Interviewer: The target is a T9SS C-terminal target domain-containing protein from Chryseotalea sanaruensis, possibly a single domain of it: MTNARSLQITPDCDQFNVKVTVDQNNKVVLEVTGLKGKQLLHLVGNKGFAKQNISEEELNNLGKGSYVLIVIDQKGSENFCQKHVDFTIN

The starting binder is an antibody Fv: VH: EVQLVQSGAEVKKPGESLKISCKGSGYTFTNYYFGWVRQMPGKGLEWMGIINPYSSKARYSPSFQGQVTISADKSISTAYLQWSSLKASDTAMYYCARGYFLIFFFAFWGQGTLVTVSS VL: DIVMTQSPDSLAVSLGERATINCKSSQSHDGDGPIEYLLAWYQQKPGQPPKLLIYWASTRQSGVPDRFSGSGSGTDFTLTISSLQAEDVAVYYCQQMGVDDRTFGQGTKVEIK

In silico complex, binder last:
Amino acid sequence: MTNARSLQITPDCDQFNVKVTVDQNNKVVLEVTGLKGKQLLHLVGNKGFAKQNISEEELNNLGKGSYVLIVIDQKGSENFCQKHVDFTIN
Amino acid sequence: EVQLVQSGAEVKKPGESLKISCKGSGYTFTNYYFGWVRQMPGKGLEWMGIINPYSSKARYSPSFQGQVTISADKSISTAYLQWSSLKASDTAMYYCARGYFLIFFFAFWGQGTLVTVSS
Amino acid sequence: DIVMTQSPDSLAVSLGERATINCKSSQSHDGDGPIEYLLAWYQQKPGQPPKLLIYWASTRQSGVPDRFSGSGSGTDFTLTISSLQAEDVAVYYCQQMGVDDRTFGQGTKVEIK
């Protein structure tokens, strides 16, 4: 008789770290450590919208405003880490 | 299985302090924003604030800025809502809620904590 | 700040008939390219916490019956219950989210006529 157990896979996200800084020229500098899978970037801005799969080039063309960058380490469809990082373009 | 379990009902007097809790399980706590929502008796939903447990940065609705403190202890996967001095008008149901994949929608909700403040 | 206005405040609908709830945001999106509206609909039955029904304006949450659908864009959004069932008696809330605000609509009570 095999005792089957429910496997619960919780991603280990402690090593996945993200830092966003905005320099004096409004260039967004993204630093990511501990990435194990595919990096995905999504942006949340004012006025109730999000833009999926934003590029770093697009980050450097943002207008003034408050933003949240969602940085994802996607290792599988339900195996991912994400970090939310606030920043402002003045 | 994602679960949010809130601390039990509270009966308090005006001027007393209070800290209620919401423990998340079944997911990576620092992956998602955690929010607090007030519902006064017979009234609608009011968002109070959110916290990013990764950065510990809280954001508050203008109506609640300076009225409450939102915090989190990521070592025990728990978010908190705190008053330094309760008022009778703080009588309400308080829900914690967790964001959804990618975004801040409240996909998972705690069972609620009833707070009653009366003289 | 975003103001979310629902209409009507209450609605009585016969079993099996269509119920329509409108939600209007005081702010509009003015960008271009692929976007997702951060607009959600919640159902709250008496004595229960709210339950997410629809997110991104039109995407149904897992486990939500097909009779619930969301539509709209810009500032005007609609929740439709195509054939009202007894278990659909509840208060429904819209919510639009962004960096600076996560405001709920005032709620719409749906009852059986």
């Amino acid at each position: 008789m095999t005792n089957a157990r429910s496997l619960q896979i919780t991603p280990d996200c402690d090593q996945f770290n993200v830092k966003v800084t905005v320099d004096q020229n409004n260039k967004v500098v993204l630093e990511v450590t501990g990435l194990k899978g595919k990096q995905l970037l999504h942006l949340v801005g004012n006025k109730g919208f999000a833009k999926q799969n934003i590029s770093e080039e697009e980050l450097n063309n943002l207008g003034k405003g408050s933003y949240v960058l969602i940085v994802i380490d996607q290792k599988g469809s339900e195996n991912f880490c994400q970090k939310h990082v606030d920043f402002t373009i003045n | 299985e994602v679960q949010l379990v809130q601390s039990g009902a509270e009966v308090k007097k005006p001027g007393e302090s209070l800290k209620i809790s919401c423990k998340g399980s079944g997911y990576t706590f620092t992956n998602y924003y955690f929010g607090w929502v007030r519902q006064m008796p017979g009234k609608g939903l009011e968002w109070m604030g959110i916290i990013n447990p990764y950065s510990s940065k809280a954001r508050y609705s203008p109506s609640f800025q300076g009225q409450v403190t939102i915090s989190a202890d990521k070592s025990i996967s728990t978010a908190y809502l705190q008053w330094s001095s309760l008022k009778a008008s703080d009588t309400a149901m308080y829900y914690c809620a967790r964001g959804y994949f990618l975004i801040f929608f409240f996909a998972f909700w705690g069972q609620g904590t009833l707070v009653t403040v009366s003289s | 700040d975003i103001v979310m206005t629902q209409s009507p405040d209450s609605l009585a609908v016969s079993l099996g008939e269509r119920a329509t709830i409108n939600c209007k945001s005081s702010q509009s999106h003015d960008g271009d390219g692929p976007i997702e509206y951060l607009l959600a609909w919640y159902q709250q039955k008496p004595g229960q916490p709210p339950k997410l029904l629809i997110y991104w304006a039109s995407t149904r949450q897992s486990g939500v019956p097909d009779r619930f659908s969301g539509s709209g864009s810009g500032t005007d959004f609609t929740l439709t219950i195509s054939s009202l069932q007894a278990e659909d008696v509840a208060v429904y809330y819209c919510q639009q989210m962004g960096v600076d605000d996560r405001t709920f609509g005032q709620g719409t009570k749906v009852e059986i006529k």

How does it sit?

Designer: It lies across the target's strands. Heavy Lys57 and Arg59 form salt bridges with target Asp86, heavy CDR3 covers target Val44, Ile72 and Phe80, and light CDR1 follows target Gly48 to Gln52. Numbering is sequential along each chain, and residues not marked heavy or light are the target's. All structures and binding effects here are predictions, not experimental findings.

Interviewer: What happens with heavy N52L and light Y37R?

Designer: Computed binding goes down. The original residues only graze His84 and Gly48, respectively. The variant has no reliable pose, so the cause is unclear.

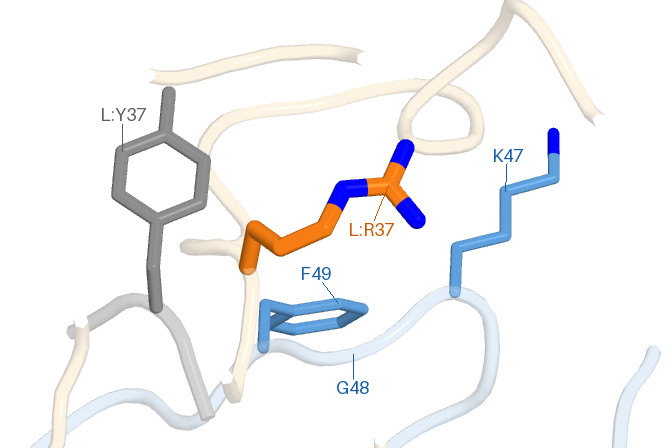
Light Y37R overlaid on the earlier pose near Lys47, Gly48 and Phe49, with the old side chain gray, the new orange and the target blue. These views use one predicted model apiece and draw its polar contacts as dashes; the text counts only contacts that most of the models share.

Interviewer: And heavy Y54R alone?

Designer: It underperforms in silico. The tyrosine rests against Lys83, where another positive charge may be unwelcome, though the new pose is uncertain.

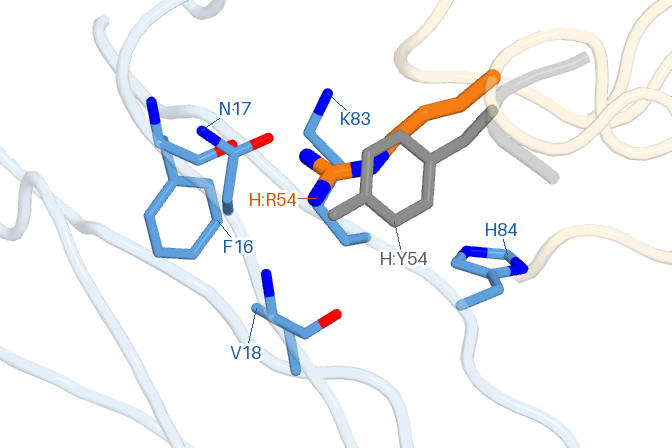
Heavy Y54R overlaid on the earlier pose near Asn17 and Lys83.

Interviewer: Heavy R59N with heavy I103F?

Designer: The pair is expected to hurt. Neutral asparagine cannot replace the salt bridge to Asp86, while heavy Ile103 has no stable contact to lose. Without a dependable pose, blame is tentative.

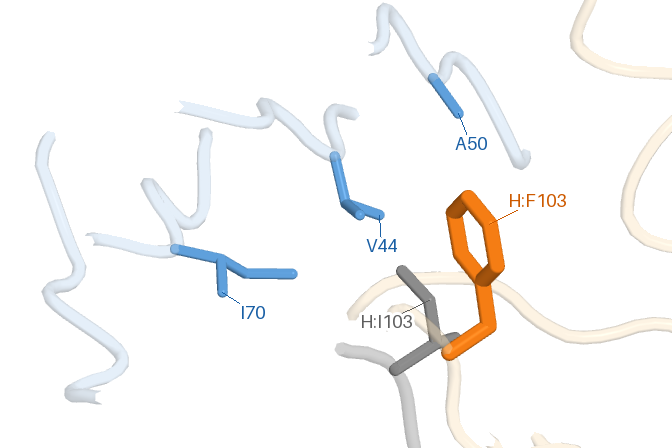
Heavy I103F near Val44, Ala50 and Ile70.

Interviewer: What about light P34L and D100N?

Designer: Computed binding holds about level. The leucine leans on Lys51, which proline only brushes, and light position 100 barely reaches Asn46 either way. The starting design stays the running best.

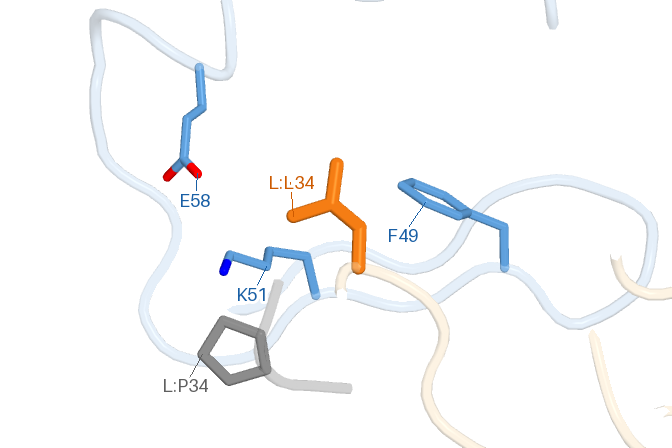
Light P34L near Phe49 and Lys51, with the old binder overlaid on the new pose.

Interviewer: Take heavy I103S with light H29Y and L38A.

Designer: The modelled interface improves, making this the running best. Heavy Ser103 hydrogen-bonds to His84. Light Tyr29 retains histidine's contact with Phe49 and adds packing and a backbone bond to Lys47. Light Ala38 gives up leucine's packing but keeps the backbone bond to Gly48. No swap can take the credit alone.

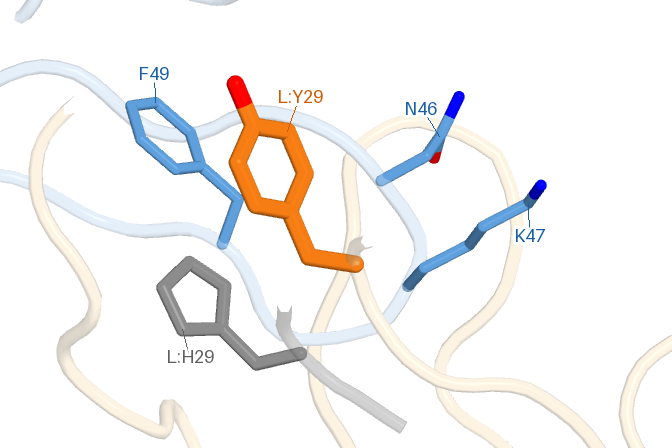
Light H29Y beside Asn46, Lys47 and Phe49.

Interviewer: From there, heavy L102G and F104L?

Designer: They outperform in silico and carry forward. Heavy Gly102 trades packing on His42 for a backbone bond to Gln82. Heavy Leu104 keeps Ile70 and exchanges Val44 for His84. Smaller residues may let the loop settle, although heavy Phe101 and Ser103 lose their bonds to Gln82 and His84.

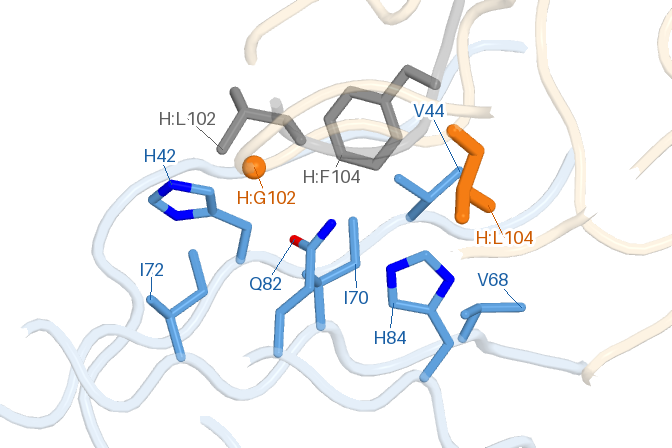
Heavy L102G and F104L near His42, Ile70, Gln82 and His84.

Interviewer: What does heavy G99T do?

Designer: Computed binding goes up, so it joins the running best. Neither residue holds a target contact, yet heavy Asn31 gains a bond to His84, and heavy Tyr33 and Phe101 gain packing on Val68 and Gln82. Threonine, less flexible than glycine, may steady the loop.

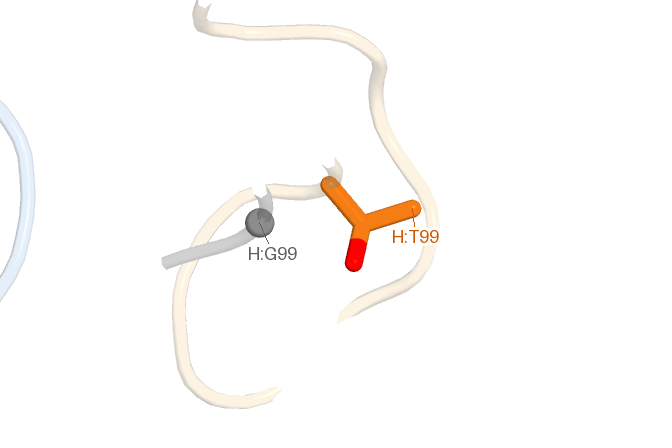
Heavy G99T, with no target residue close enough to draw.

Interviewer: Heavy Y54Q with heavy S103P?

Designer: The modelled interface deteriorates. Glutamine loses tyrosine's hydrogen bond to Asn17 and its packing on Lys83. Proline reaches Val44 and Val68, but the pose shifts and heavy Asn31 lets go of Gln82.

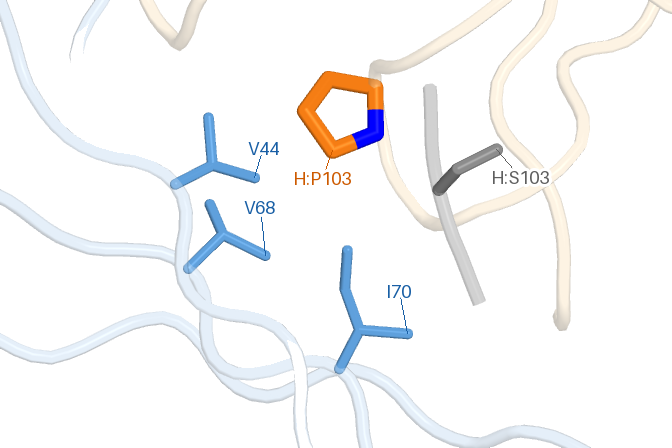
Heavy S103P near Val44, Val68 and Ile70, with the old binder overlaid on the new pose.

Interviewer: And heavy N52Y with light M97V?

Designer: These are expected to help, and both stay in. Heavy Tyr52 preserves asparagine's bond to the His84 backbone and adds packing against that residue, a plausible benefit of the ring. Light Val97 largely withdraws from Val44, which light Trp56 now contacts.

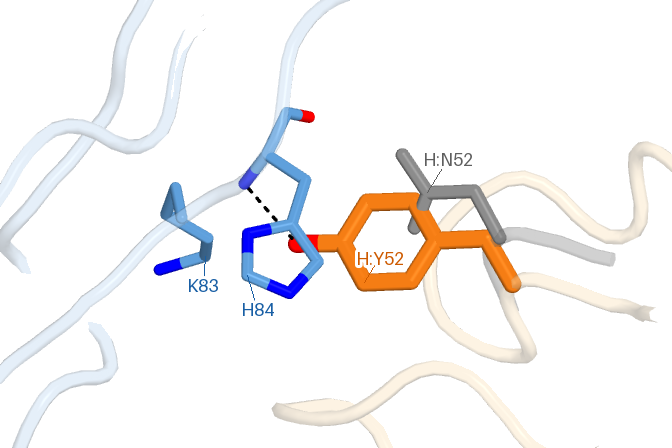
Heavy N52Y beside Lys83 and His84.

Interviewer: How about heavy R59H with light W56F and V99W?

Designer: Computed binding goes down against the running best. Histidine loses the Asp86 salt bridge. Light Phe56 lacks tryptophan's ring NH, and the bond to Gln52 goes, along with packing on Val44. Light Trp99 keeps its backbone bonds and reaches Asp86, apparently without compensating.

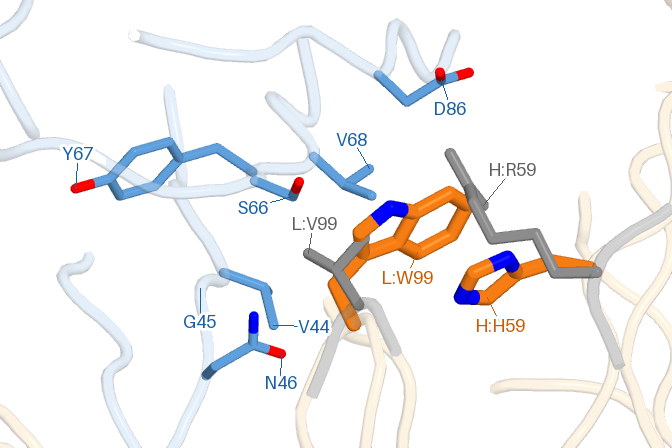
Light V99W and heavy R59H near Ser66, Val68 and Asp86.

Interviewer: Heavy T99N and F101I, plus light I35G?

Designer: That design underperforms in silico. Heavy Ile101 keeps Phe80 and Gln82 but misses Ile72 and Cys81, and light Gly35 has no side chain to cover Phe49. Heavy Asn99 only skims the target. Lost packing is the likely cost.

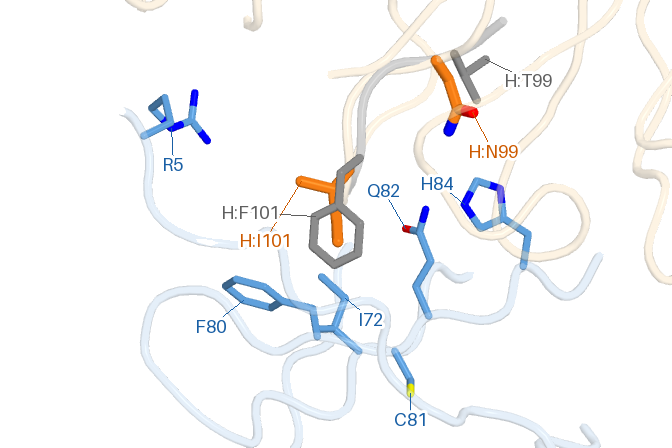
Heavy F101I and T99N near Ile72, Phe80, Gln82 and His84.

Interviewer: Light Y29M by itself?

Designer: It is expected to hurt. Methionine touches Lys47 and Gly48 but loses the Phe49 packing and the backbone bond to Lys47. Light Glu36 and Trp56 also shed contacts, suggesting that the ring helps position its surroundings.

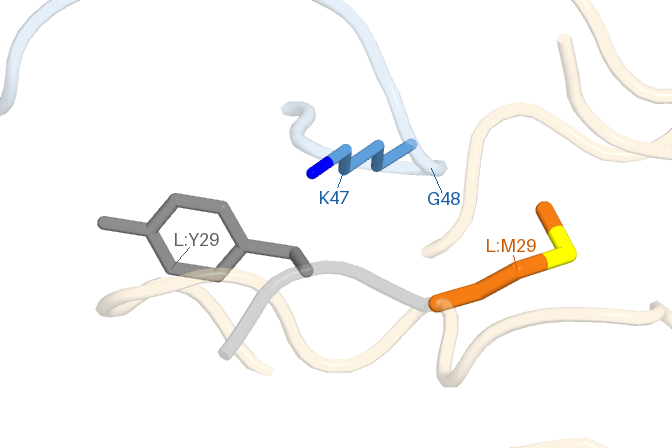
Light Y29M near Lys47 and Gly48, with the old binder overlaid on the new pose.

Interviewer: Suppose heavy Y54R comes with heavy F101P.

Designer: The modelled interface deteriorates. Arginine loses the Asn17 bond and puts positive charge near Lys83. Proline retains only Phe80 from the patch that phenylalanine covers. Either could contribute.

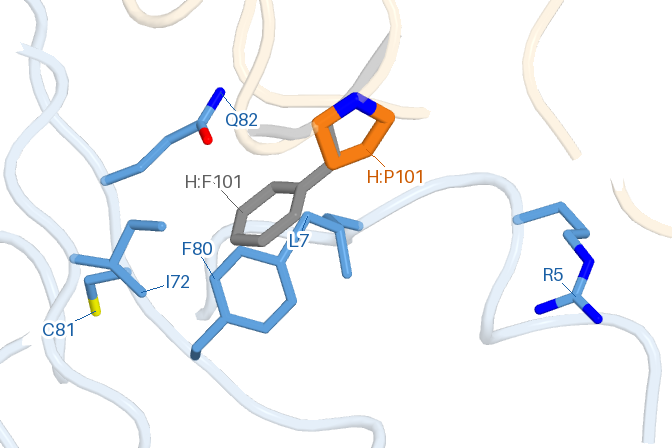
Heavy F101P near Ile72, Phe80, Cys81 and Gln82.

Interviewer: Heavy Y52M and light E36K?

Designer: Computed binding goes down sharply. Methionine still lies against His84 but cannot supply tyrosine's hydrogen bond. Lysine keeps the backbone bond to Ala50 while losing glutamate's packing and its bonds to Gln52. Both sites seem to need polar groups of the appropriate kind.

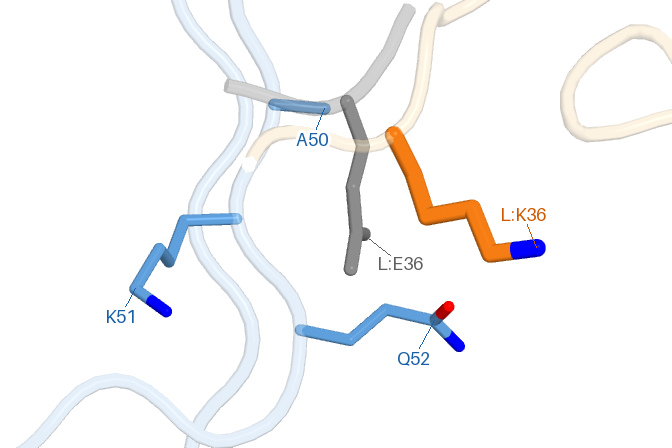
Light E36K beside Ala50, Lys51 and Gln52.

Interviewer: What about heavy Y54R and G102L with light I35L?

Designer: They underperform badly in silico. Heavy Arg54 leaves Asn17 and Lys83, and heavy Leu102 regains His42 but loses the Gln82 bond. Light Leu35 still covers Phe49. The pose moves, separating heavy Tyr52 from His84 and heavy Lys57 from Asp86.

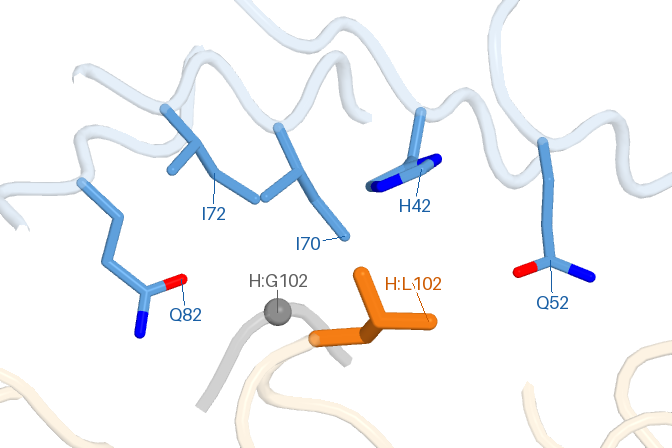
Heavy G102L near His42, Ile72 and Gln82.

Interviewer: Heavy F101L with light Y29E and D100Y?

Designer: The modelled interface deteriorates greatly. Heavy Leu101 misses Ile72 and Cys81, and light Glu29 makes no lasting contact. Light Tyr100 bonds to Ser66, abandoning aspartate's bonds to Asn46. The losses may add up.

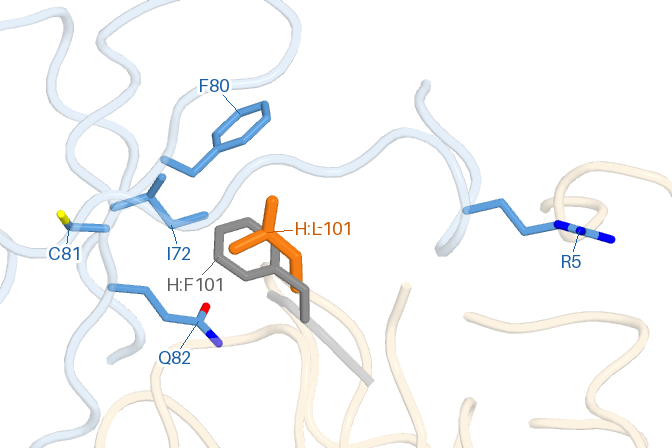
Heavy F101L near Ile72, Phe80, Cys81 and Gln82.

Interviewer: And light S28D?

Designer: Computed binding is essentially unchanged, so the swap is not kept. Aspartate, like serine, hardly reaches Lys47. Light Asp30 gains a salt bridge to that lysine, with no evident benefit.

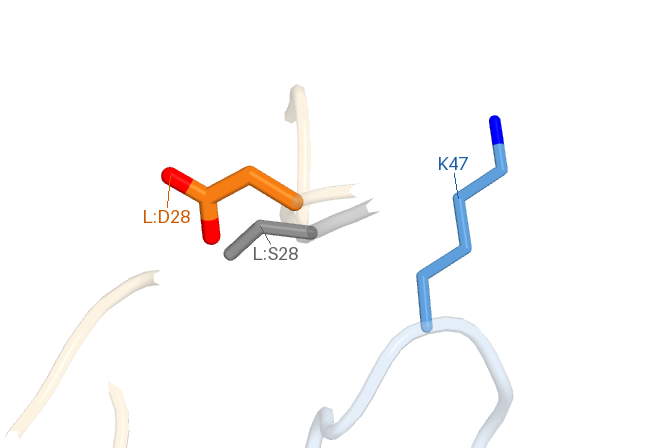
Light S28D near Lys47.

Interviewer: Which design is best overall?

Designer: The one carrying heavy N52Y, G99T, L102G, I103S and F104L with light H29Y, L38A and M97V. It far outperforms the start in silico, with a confidently predicted interface: VH: EVQLVQSGAEVKKPGESLKISCKGSGYTFTNYYFGWVRQMPGKGLEWMGIIYPYSSKARYSPSFQGQVTISADKSISTAYLQWSSLKASDTAMYYCARTYFGSLFFAFWGQGTLVTVSS VL: DIVMTQSPDSLAVSLGERATINCKSSQSYDGDGPIEYALAWYQQKPGQPPKLLIYWASTRQSGVPDRFSGSGSGTDFTLTISSLQAEDVAVYYCQQVGVDDRTFGQGTKVEIK

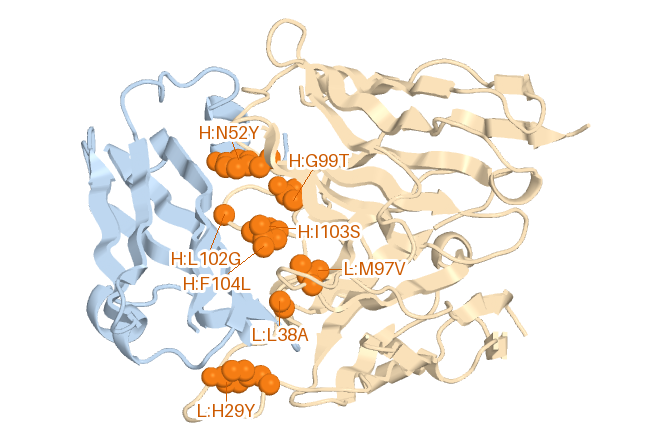
The final complex, target pale blue and binder pale orange, with side chains that differ from the start as orange spheres.

Interviewer: So what does this target want?

Designer: Along Gln82 to Asp86, the predictions favor tyrosines at heavy 52 and 54, which both pack and hydrogen-bond, and positive residues at heavy 57 and 59 facing Asp86. In heavy CDR3, they favor phenylalanine at 101 over Ile72 and Phe80, glycine at 102 bonding to Gln82, and leucine at 104 over Val44, Val68 and Ile70. Threonine at heavy 99 appears to help indirectly.

Along Gly45 to Gln52, they favor light Tyr29 and a branched hydrophobe at light 35 against Phe49, light Glu36 and Trp56 bonding to Gln52, and light Asp100 bonding to Asn46. Light Ala38 and Val99 contribute backbone bonds.

They disfavor arginine beside Lys83, losing the aromatic ring at light 29 or heavy 101, giving up the heavy Arg59 salt bridge, and reversing the charge at light 36. Only the heavy Y54R and light Y29M warnings rest on single swaps, so the others are less certain.